Client: A tyrosine on one loop stands out in this site. The target is a bacterial phosphotyrosine protein phosphatase I domain-containing protein, and the binder is a nanobody.

Target sequence: MPAPSASRVVFLCTGNICRSPLAEALARQKLGATGLSFSSAGLEAPAGHPASRSSVEYALAKGAELAEHASQPVTAGLLADTAWVIGMTRSHAAIFRSRWGRVYDGAIGVLGLPGVDLAGRTHTPDDTVEVDDPYGRDRDAYFACGDQIDHLLARWADTFTALSRASRDAAQGESG

Starting nanobody: EVQLVESGGGLVQAGGSLRLSCVASGITFGDNLRAWYRQPPGNERDWVATIEEDQTEYADSVKGRFTVSRDNAKNTLYLQMNSLEPEDTATYYCWDYDPFIWGQGTLVTVSS

The two are predicted to dock like this:
């Protein structure tokens, strides 16, 4: 279980270049009123790489900020105040759990399975919606990926609202 | 076994040029070689340039001076480095997106 006041949501893919940076930007724009901290990371991310050009273009078309993105790996520091790590695919969630599950106390999800915490589970449903990597494909593939992410994020709104409420309540209790 | 091997590094005077090569083996030819990074002495590894399909991106510090390209027949990624300055001194690494793998690096030293 994460610290009661934990308020970060980390979107996760392999490279932190094409998918998870876009999820971060769209979540920040769509759900910023929650007060949650949205971030993203990669399981194999080299540091400092910008988001893919087509992902930046999609974000801009949605009014979301992505042009200053720099890729980052998963680190203990990033996870310390993280309530949710959300993979773009089942494989992202499974690999993250294998590598970090012993030290990470928060929830683990897949974007295509809104609100479901996979921590402690051995299987993810076979029909889980997966956000495929648009890497190596054209601009239309990136825009379809972006639309998919945007629609899935809308289905996380209740979960993130509940998280925001719980985090604020815990922070008020801690100050007493 | 997948391997990336960089070559072409060396000592060059400021203002000079070098061409780095990265030869891949054990990978499907084509889109497997994606980016160059560099690690200046005592510093973190920094992104330099990426080729994605037929599009290229460059770090601001090298834009206009460096060109990334590929030769699919030779399974090779290139970095043409022109107008070199001492701050370009670093070990240069090629990197592949899928699978995520690094080369061993080639040292470039730019003297003033």
């Amino acid at each position: 279980m994460p610290a009661p006041s934990a308020s970060r949501v980390v979107f996760l893919c392999t490279g932190n270049i094409c998918r998870s940076p876009l999820a971060e930007a769209l979540a920040r724009q769509k759900l910023g009123a929650t007060g949650l901290s949205f971030s993203s990371a990669g399981l194999e991310a080299p540091a400092g790489h910008p988001a893919s050009r087509s992902s930046v273009e999609y974000a801009l078309a949605k009014g979301a900020e992505l042009a200053e993105h720099a890729s980052q790996p998963v680190t203990a520091g990033l996870l310390a105040d993280t309530a949710w790590v959300i993979g773009m695919t089942r494989s992202h969630a499974a690999i993250f759990r294998s590598r970090w599950g012993r030290v990470y106390d928060g929830a683990i999800g897949v974007l295509g399975l809104p609100g479901v915490d996979l921590a402690g589970r051995t299987h993810t449903p076979d029909d889980t919606v997966e956000v495929d990597d648009p890497y190596g494909r054209d601009r239309d593939a990136y825009f379809a990926c972006g639309d998919q992410i945007d629609h899935l994020l809308a289905r996380w709104a209740d979960t993130f609202t509940a998280l925001s409420r719980a985090s604020r309540d815990a922070a008020q209790g801690e100050s007493g | 076994e997948v391997q990336l091997v960089e070559s072409g590094g060396g000592l060059v005077q400021a203002g000079g040029s070098l061409r780095l090569s990265c030869v891949a083996s054990g990978i499907t030819f084509g889109d497997n070689l994606r980016a160059w990074y560099r690690q200046p002495p005592g510093n973190e590894r920094d992104w330099v340039a990426t080729i994605e399909e037929d599009q290229t991106e460059y770090a601001d510090s090298v834009k206009g001076r460096f060109t990334v390209s590929r030769d699919n027949a030779k399974n090779t990624l290139y970095l043409q480095m022109n107008s070199l300055e001492p701050e370009d001194t670093a070990t240069y690494y090629c990197w592949d997106y899928d699978p995520f793998i690094w080369g061993q690096g080639t040292l470039v030293t730019v003297s003033s």

Consultant: That tyrosine is Y135, with each chain numbered sequentially rather than by an antibody scheme. The structures are computed, so every effect on binding is a prediction too. Initially, the binder's CDR3 lies against target I17, P46 and Y135, while CDR2 reaches target H49 and R53. The best design so far serves as our reference.

Client: What does Y97F in CDR3 do?

Consultant: Predicted binding is sharply reduced. Binder Y97 rests against target I17, D133 and Y135 and hydrogen-bonds to D133. Phenylalanine lacks the hydroxyl for that bond, but the variant cannot be placed reliably, so its contacts are unknown.

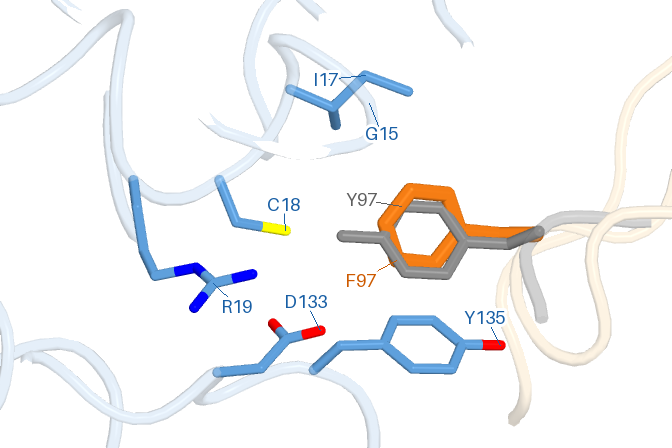
Y97F near target I17, D133 and Y135, with the old side chain gray, the new one orange and target residues blue. In every panel, a dashed line is a polar contact in that particular model; the discussion ignores those that don't recur across predictions.

Client: And Q55F, in CDR2?

Consultant: The modelled interface improves, making this the reference. Glutamine only grazes target R53, whereas phenylalanine lies against it, plausibly because an aromatic ring suits arginine's flat, charged end. Binder E57 trades its salt bridge with R53 for contact with target P50, and binder L33 and Y97 pick up target H49 and C18, respectively.

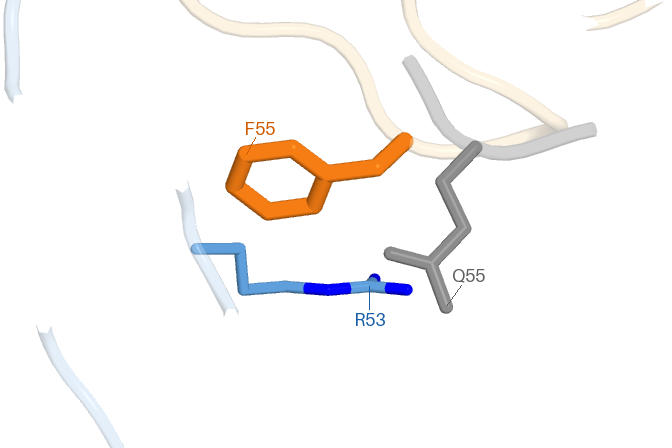
Q55F beside target R53.

Client: How about E57Q in the same loop?

Consultant: Predicted binding is unchanged, so E57 stays. Either side chain touches target P50, suggesting that the charge matters little with the salt bridge already gone.

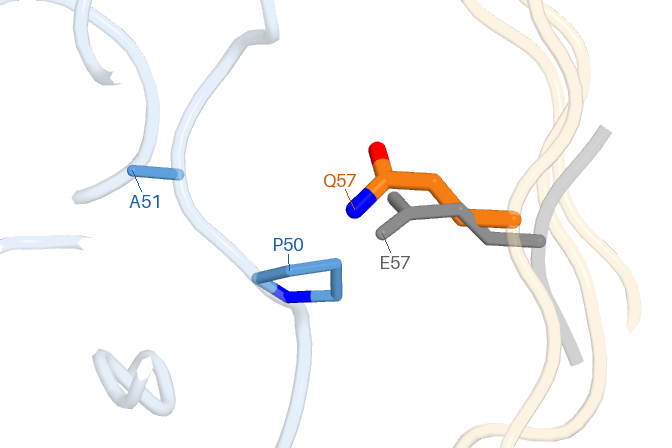
E57Q near target P50 and A51.

Client: What follows from L33I in CDR1?

Consultant: This is expected to be a stronger binder, and it becomes the reference. Isoleucine keeps leucine's packing and backbone hydrogen bond with target Y135. It gives up target H49, which binder W95 now touches, so the different branching may let neighbouring residues settle better.

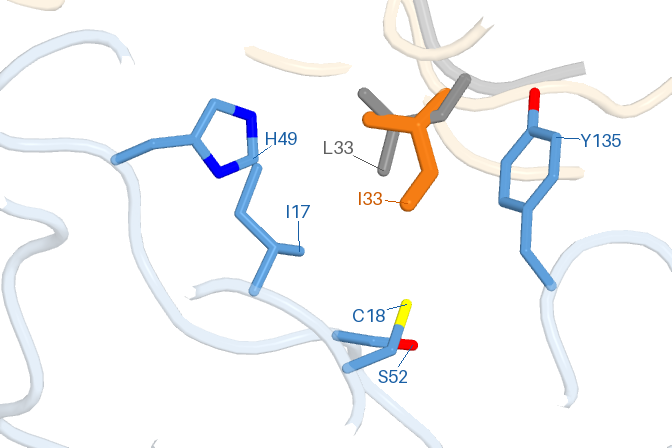
L33I near target H49 and Y135.

Client: How does Y97F fare on this reference?

Consultant: The modelled interface deteriorates badly. The ring still meets target I17 and Y135 but loses C18 and the hydrogen bond to D133. Binder Y37 also loses its bond to the backbone of target A47. The missing hydroxyl probably contributes, and tyrosine stays.

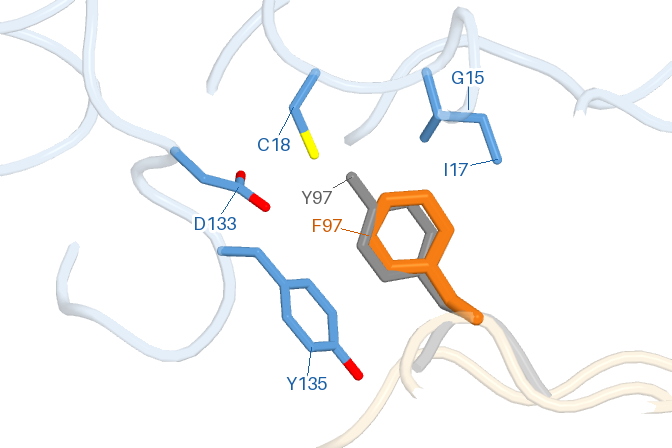
Y97F among target I17, C18, D133 and Y135.

Client: And E57Q, with I33 in place?

Consultant: Again, predicted binding is essentially unchanged. Glutamine covers target P50 as glutamate does, and the change is not kept.

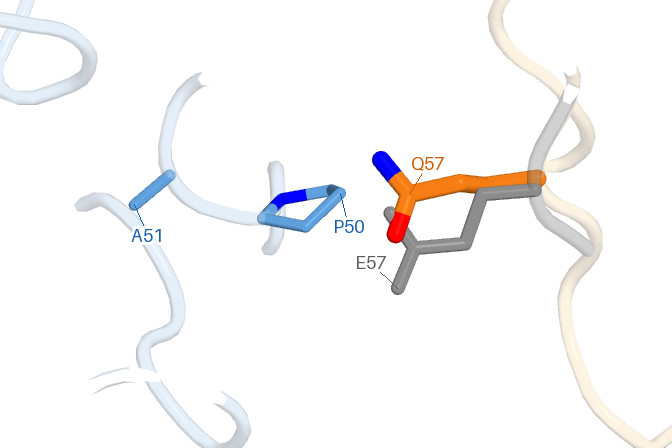
E57Q alongside target P50 and A51.

Client: The next step pairs I33Y in CDR1 with E53W in CDR2. What happens?

Consultant: Predicted binding is reduced, and neither is kept. Binder Y33 reaches target I17, C18 and S52 and hydrogen-bonds to S52, but loses the backbone bond to Y135. Binder E53 only brushes target R137, and tryptophan there finds no lasting partner. Either change could be responsible.

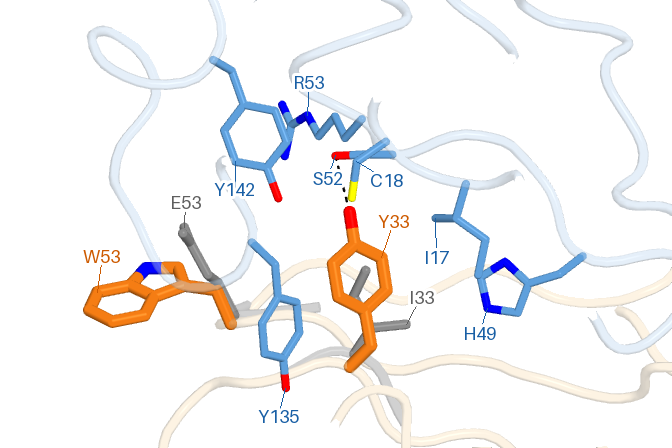
I33Y and E53W with target I17, C18, S52 and Y135.

Client: What about D98H in CDR3?

Consultant: The modelled interface holds level, and the reference stands. Both residues lean on target Y135, so that contact apparently needs no negative charge.

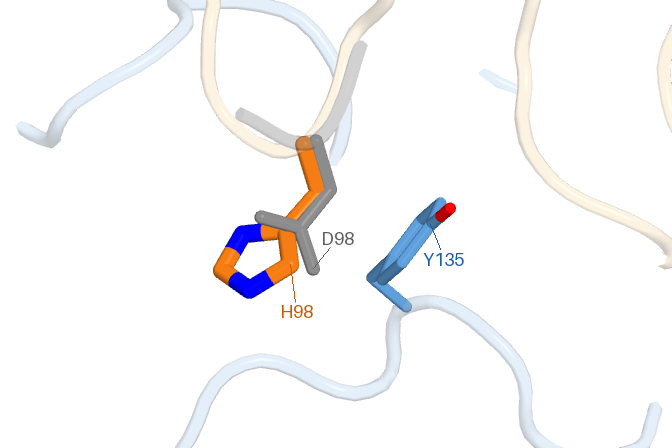
D98H beside target Y135.

Client: Suppose Y97F comes with F100Y, also in CDR3?

Consultant: A much weaker binder is expected, so both are dropped. Binder Y100 keeps phenylalanine's contacts with target T14, G15 and E44. The hydrogen bonds to target D133 and A47 disappear, as with Y97F alone, so the new hydroxyl does not appear to compensate.

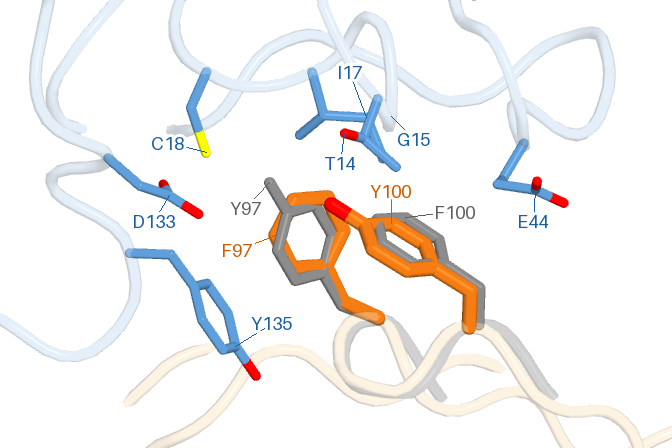
Y97F and F100Y near target T14, G15, E44 and D133.

Client: What does E52L do in CDR2?

Consultant: Predicted binding falls steeply, and glutamate stays. Binder E52 hydrogen-bonds to target S52 and the backbone of R53, which leucine's hydrocarbon side chain cannot do. That is a likely cause, though the variant's placement is too uncertain to confirm it.

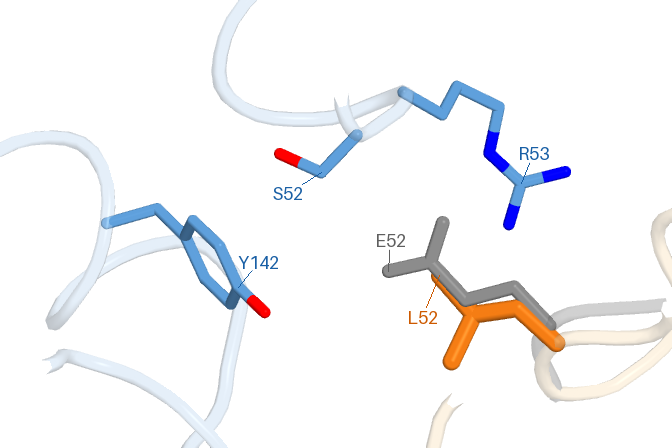
E52L near target S52, R53 and Y142.

Client: And N32G in CDR1 together with D98G in CDR3?

Consultant: The modelled interface improves, and both enter the reference. Binder N32 and D98 each touch target Y135, with N32 also hydrogen-bonding to it, while the glycines hardly reach it. Those losses do not explain the gain. Glycine may relieve crowding or loop strain, but neither change can be credited separately.

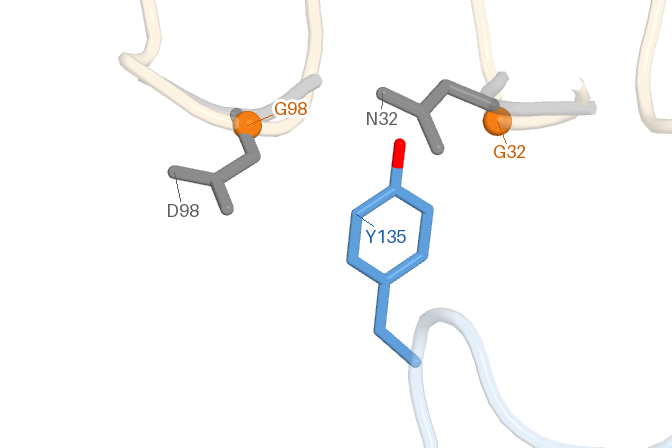
N32G and D98G around target Y135.

Client: What comes of I33E in CDR1?

Consultant: Predicted binding is greatly reduced, so isoleucine remains. Glutamate preserves the contacts with target Y135 and adds a hydrogen bond to target H49, but binder E52 loses its bonds to target S52 and R53. Perhaps another acid nearby disturbs that polar arrangement.

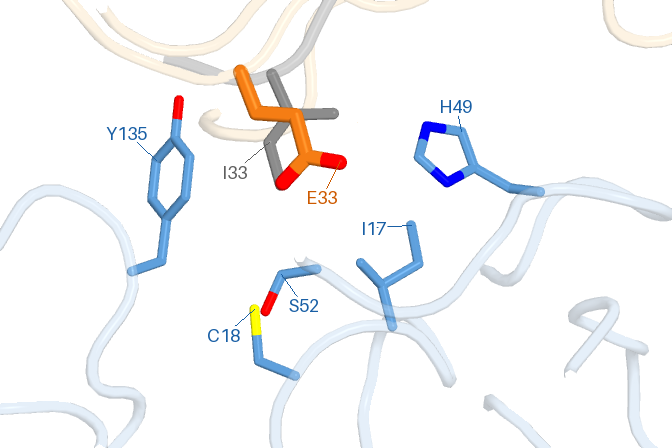
I33E near target H49, S52 and Y135.

Client: How does E52P in CDR2 turn out?

Consultant: The modelled interface deteriorates severely, and the change is discarded. Proline loses the bonds to target S52 and R53 and makes no stable contact. Binder W47, E57 and W95 also let go of target G48, P50 and H49, respectively, suggesting that its rigid ring distorts the loop.

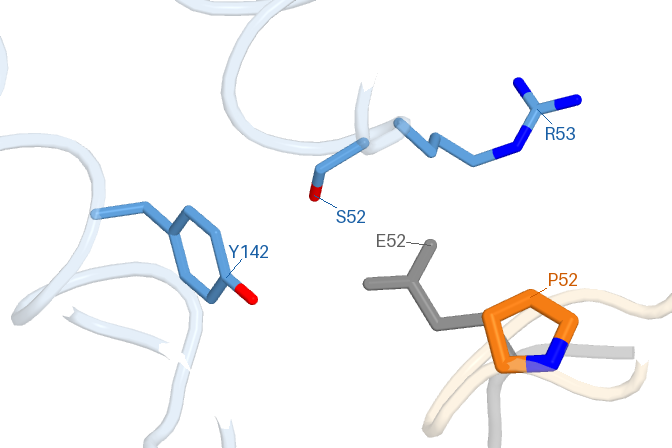
E52P beside target S52 and R53.

Client: What if Y97F is paired with F100L in CDR3?

Consultant: Predicted binding is about unchanged, and the reference stays. Binder F97 loses the bond to target D133 but gains G15, while L100 gives up target T14 and G15 and keeps E44. The contacts do not clearly explain why Y97F is tolerated here. The smaller leucine or the new glycines might let the ring shift, so the hydroxyl's value seems to depend on its surroundings.

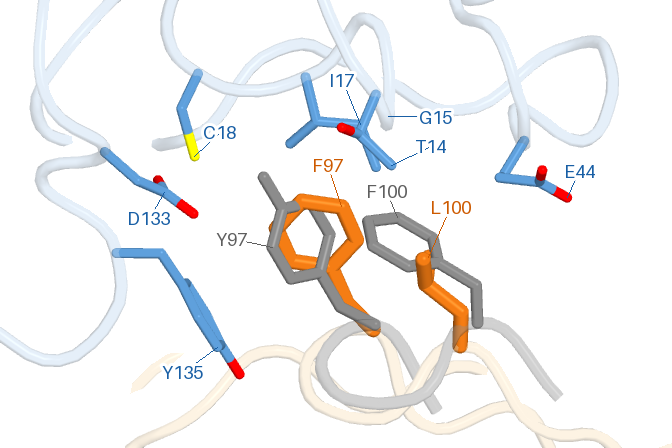
Y97F and F100L near target G15, E44 and D133.

Client: And I33W in CDR1?

Consultant: This is expected to be a far weaker binder and is set aside. Tryptophan keeps target Y135 and adds I17, C18, S52 and Y142. However, binder Y37 and E52 lose their bonds to target A47 and S52, and binder Y97 loses target C18. The bulky ring probably displaces its neighbours.

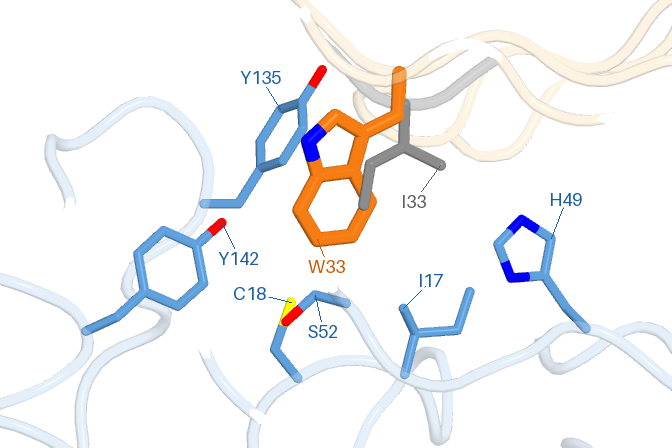
I33W among target I17, C18, S52, Y135 and Y142.

Client: What about D31N, also in CDR1?

Consultant: The modelled interface is much the same, so D31 stays. Neither residue has a persistent target contact in this design, which probably explains the indifference.

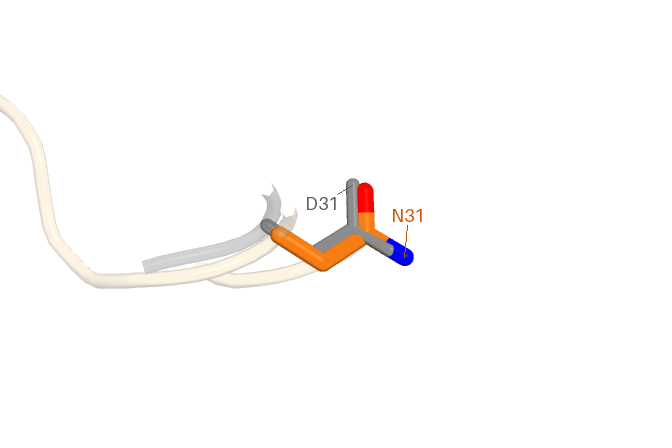
D31N, with no target residue close enough to draw.

Client: Which design comes out best overall?

Consultant: The one carrying N32G, L33I, Q55F and D98G. Its interface is confidently modelled, and predicted binding is greatly improved over the start.

Final nanobody: EVQLVESGGGLVQAGGSLRLSCVASGITFGDGIRAWYRQPPGNERDWVATIEEDFTEYADSVKGRFTVSRDNAKNTLYLQMNSLEPEDTATYYCWDYGPFIWGQGTLVTVSS

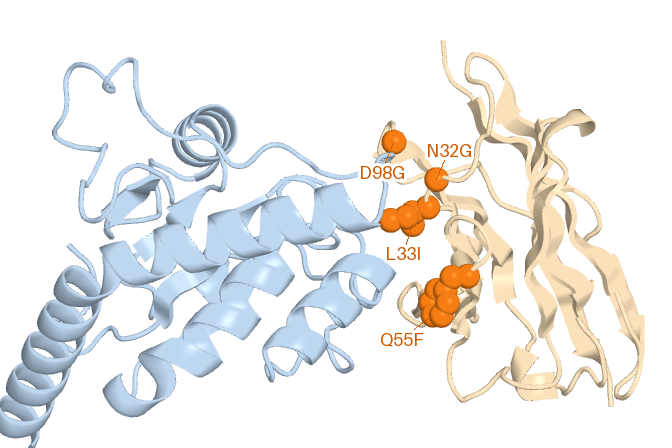
The final complex, with the target pale blue, the binder pale orange and side chains that differ from the start as orange spheres.

Client: So what does this target want from a binder?

Consultant: The predictions favor a broad aromatic surface. Binder W95, Y97 and F100 together cover target T14, G15, I17, C18, E44 and Y135, while framework Y37, W47 and W102 line the target loop from P46 to P50. Binder F55 adds a ring against target R53.

They also favor hydrogen-bonding side chains: binder T50 to target H49, binder E52 to target S52 and R53, and binder Y97 to target D133. Around target Y135, the preferred binder residues are a compact, hydrophobic isoleucine at 33 and paired glycines at 32 and 98. Binder positions 31 and 57 accept an acid or its amide.

They disfavor bulky aromatics or glutamate at binder position 33, leucine or proline at 52, and, in most settings tried, removing the hydroxyl at 97. Extra contacts tend not to improve predicted binding when they cost existing hydrogen bonds.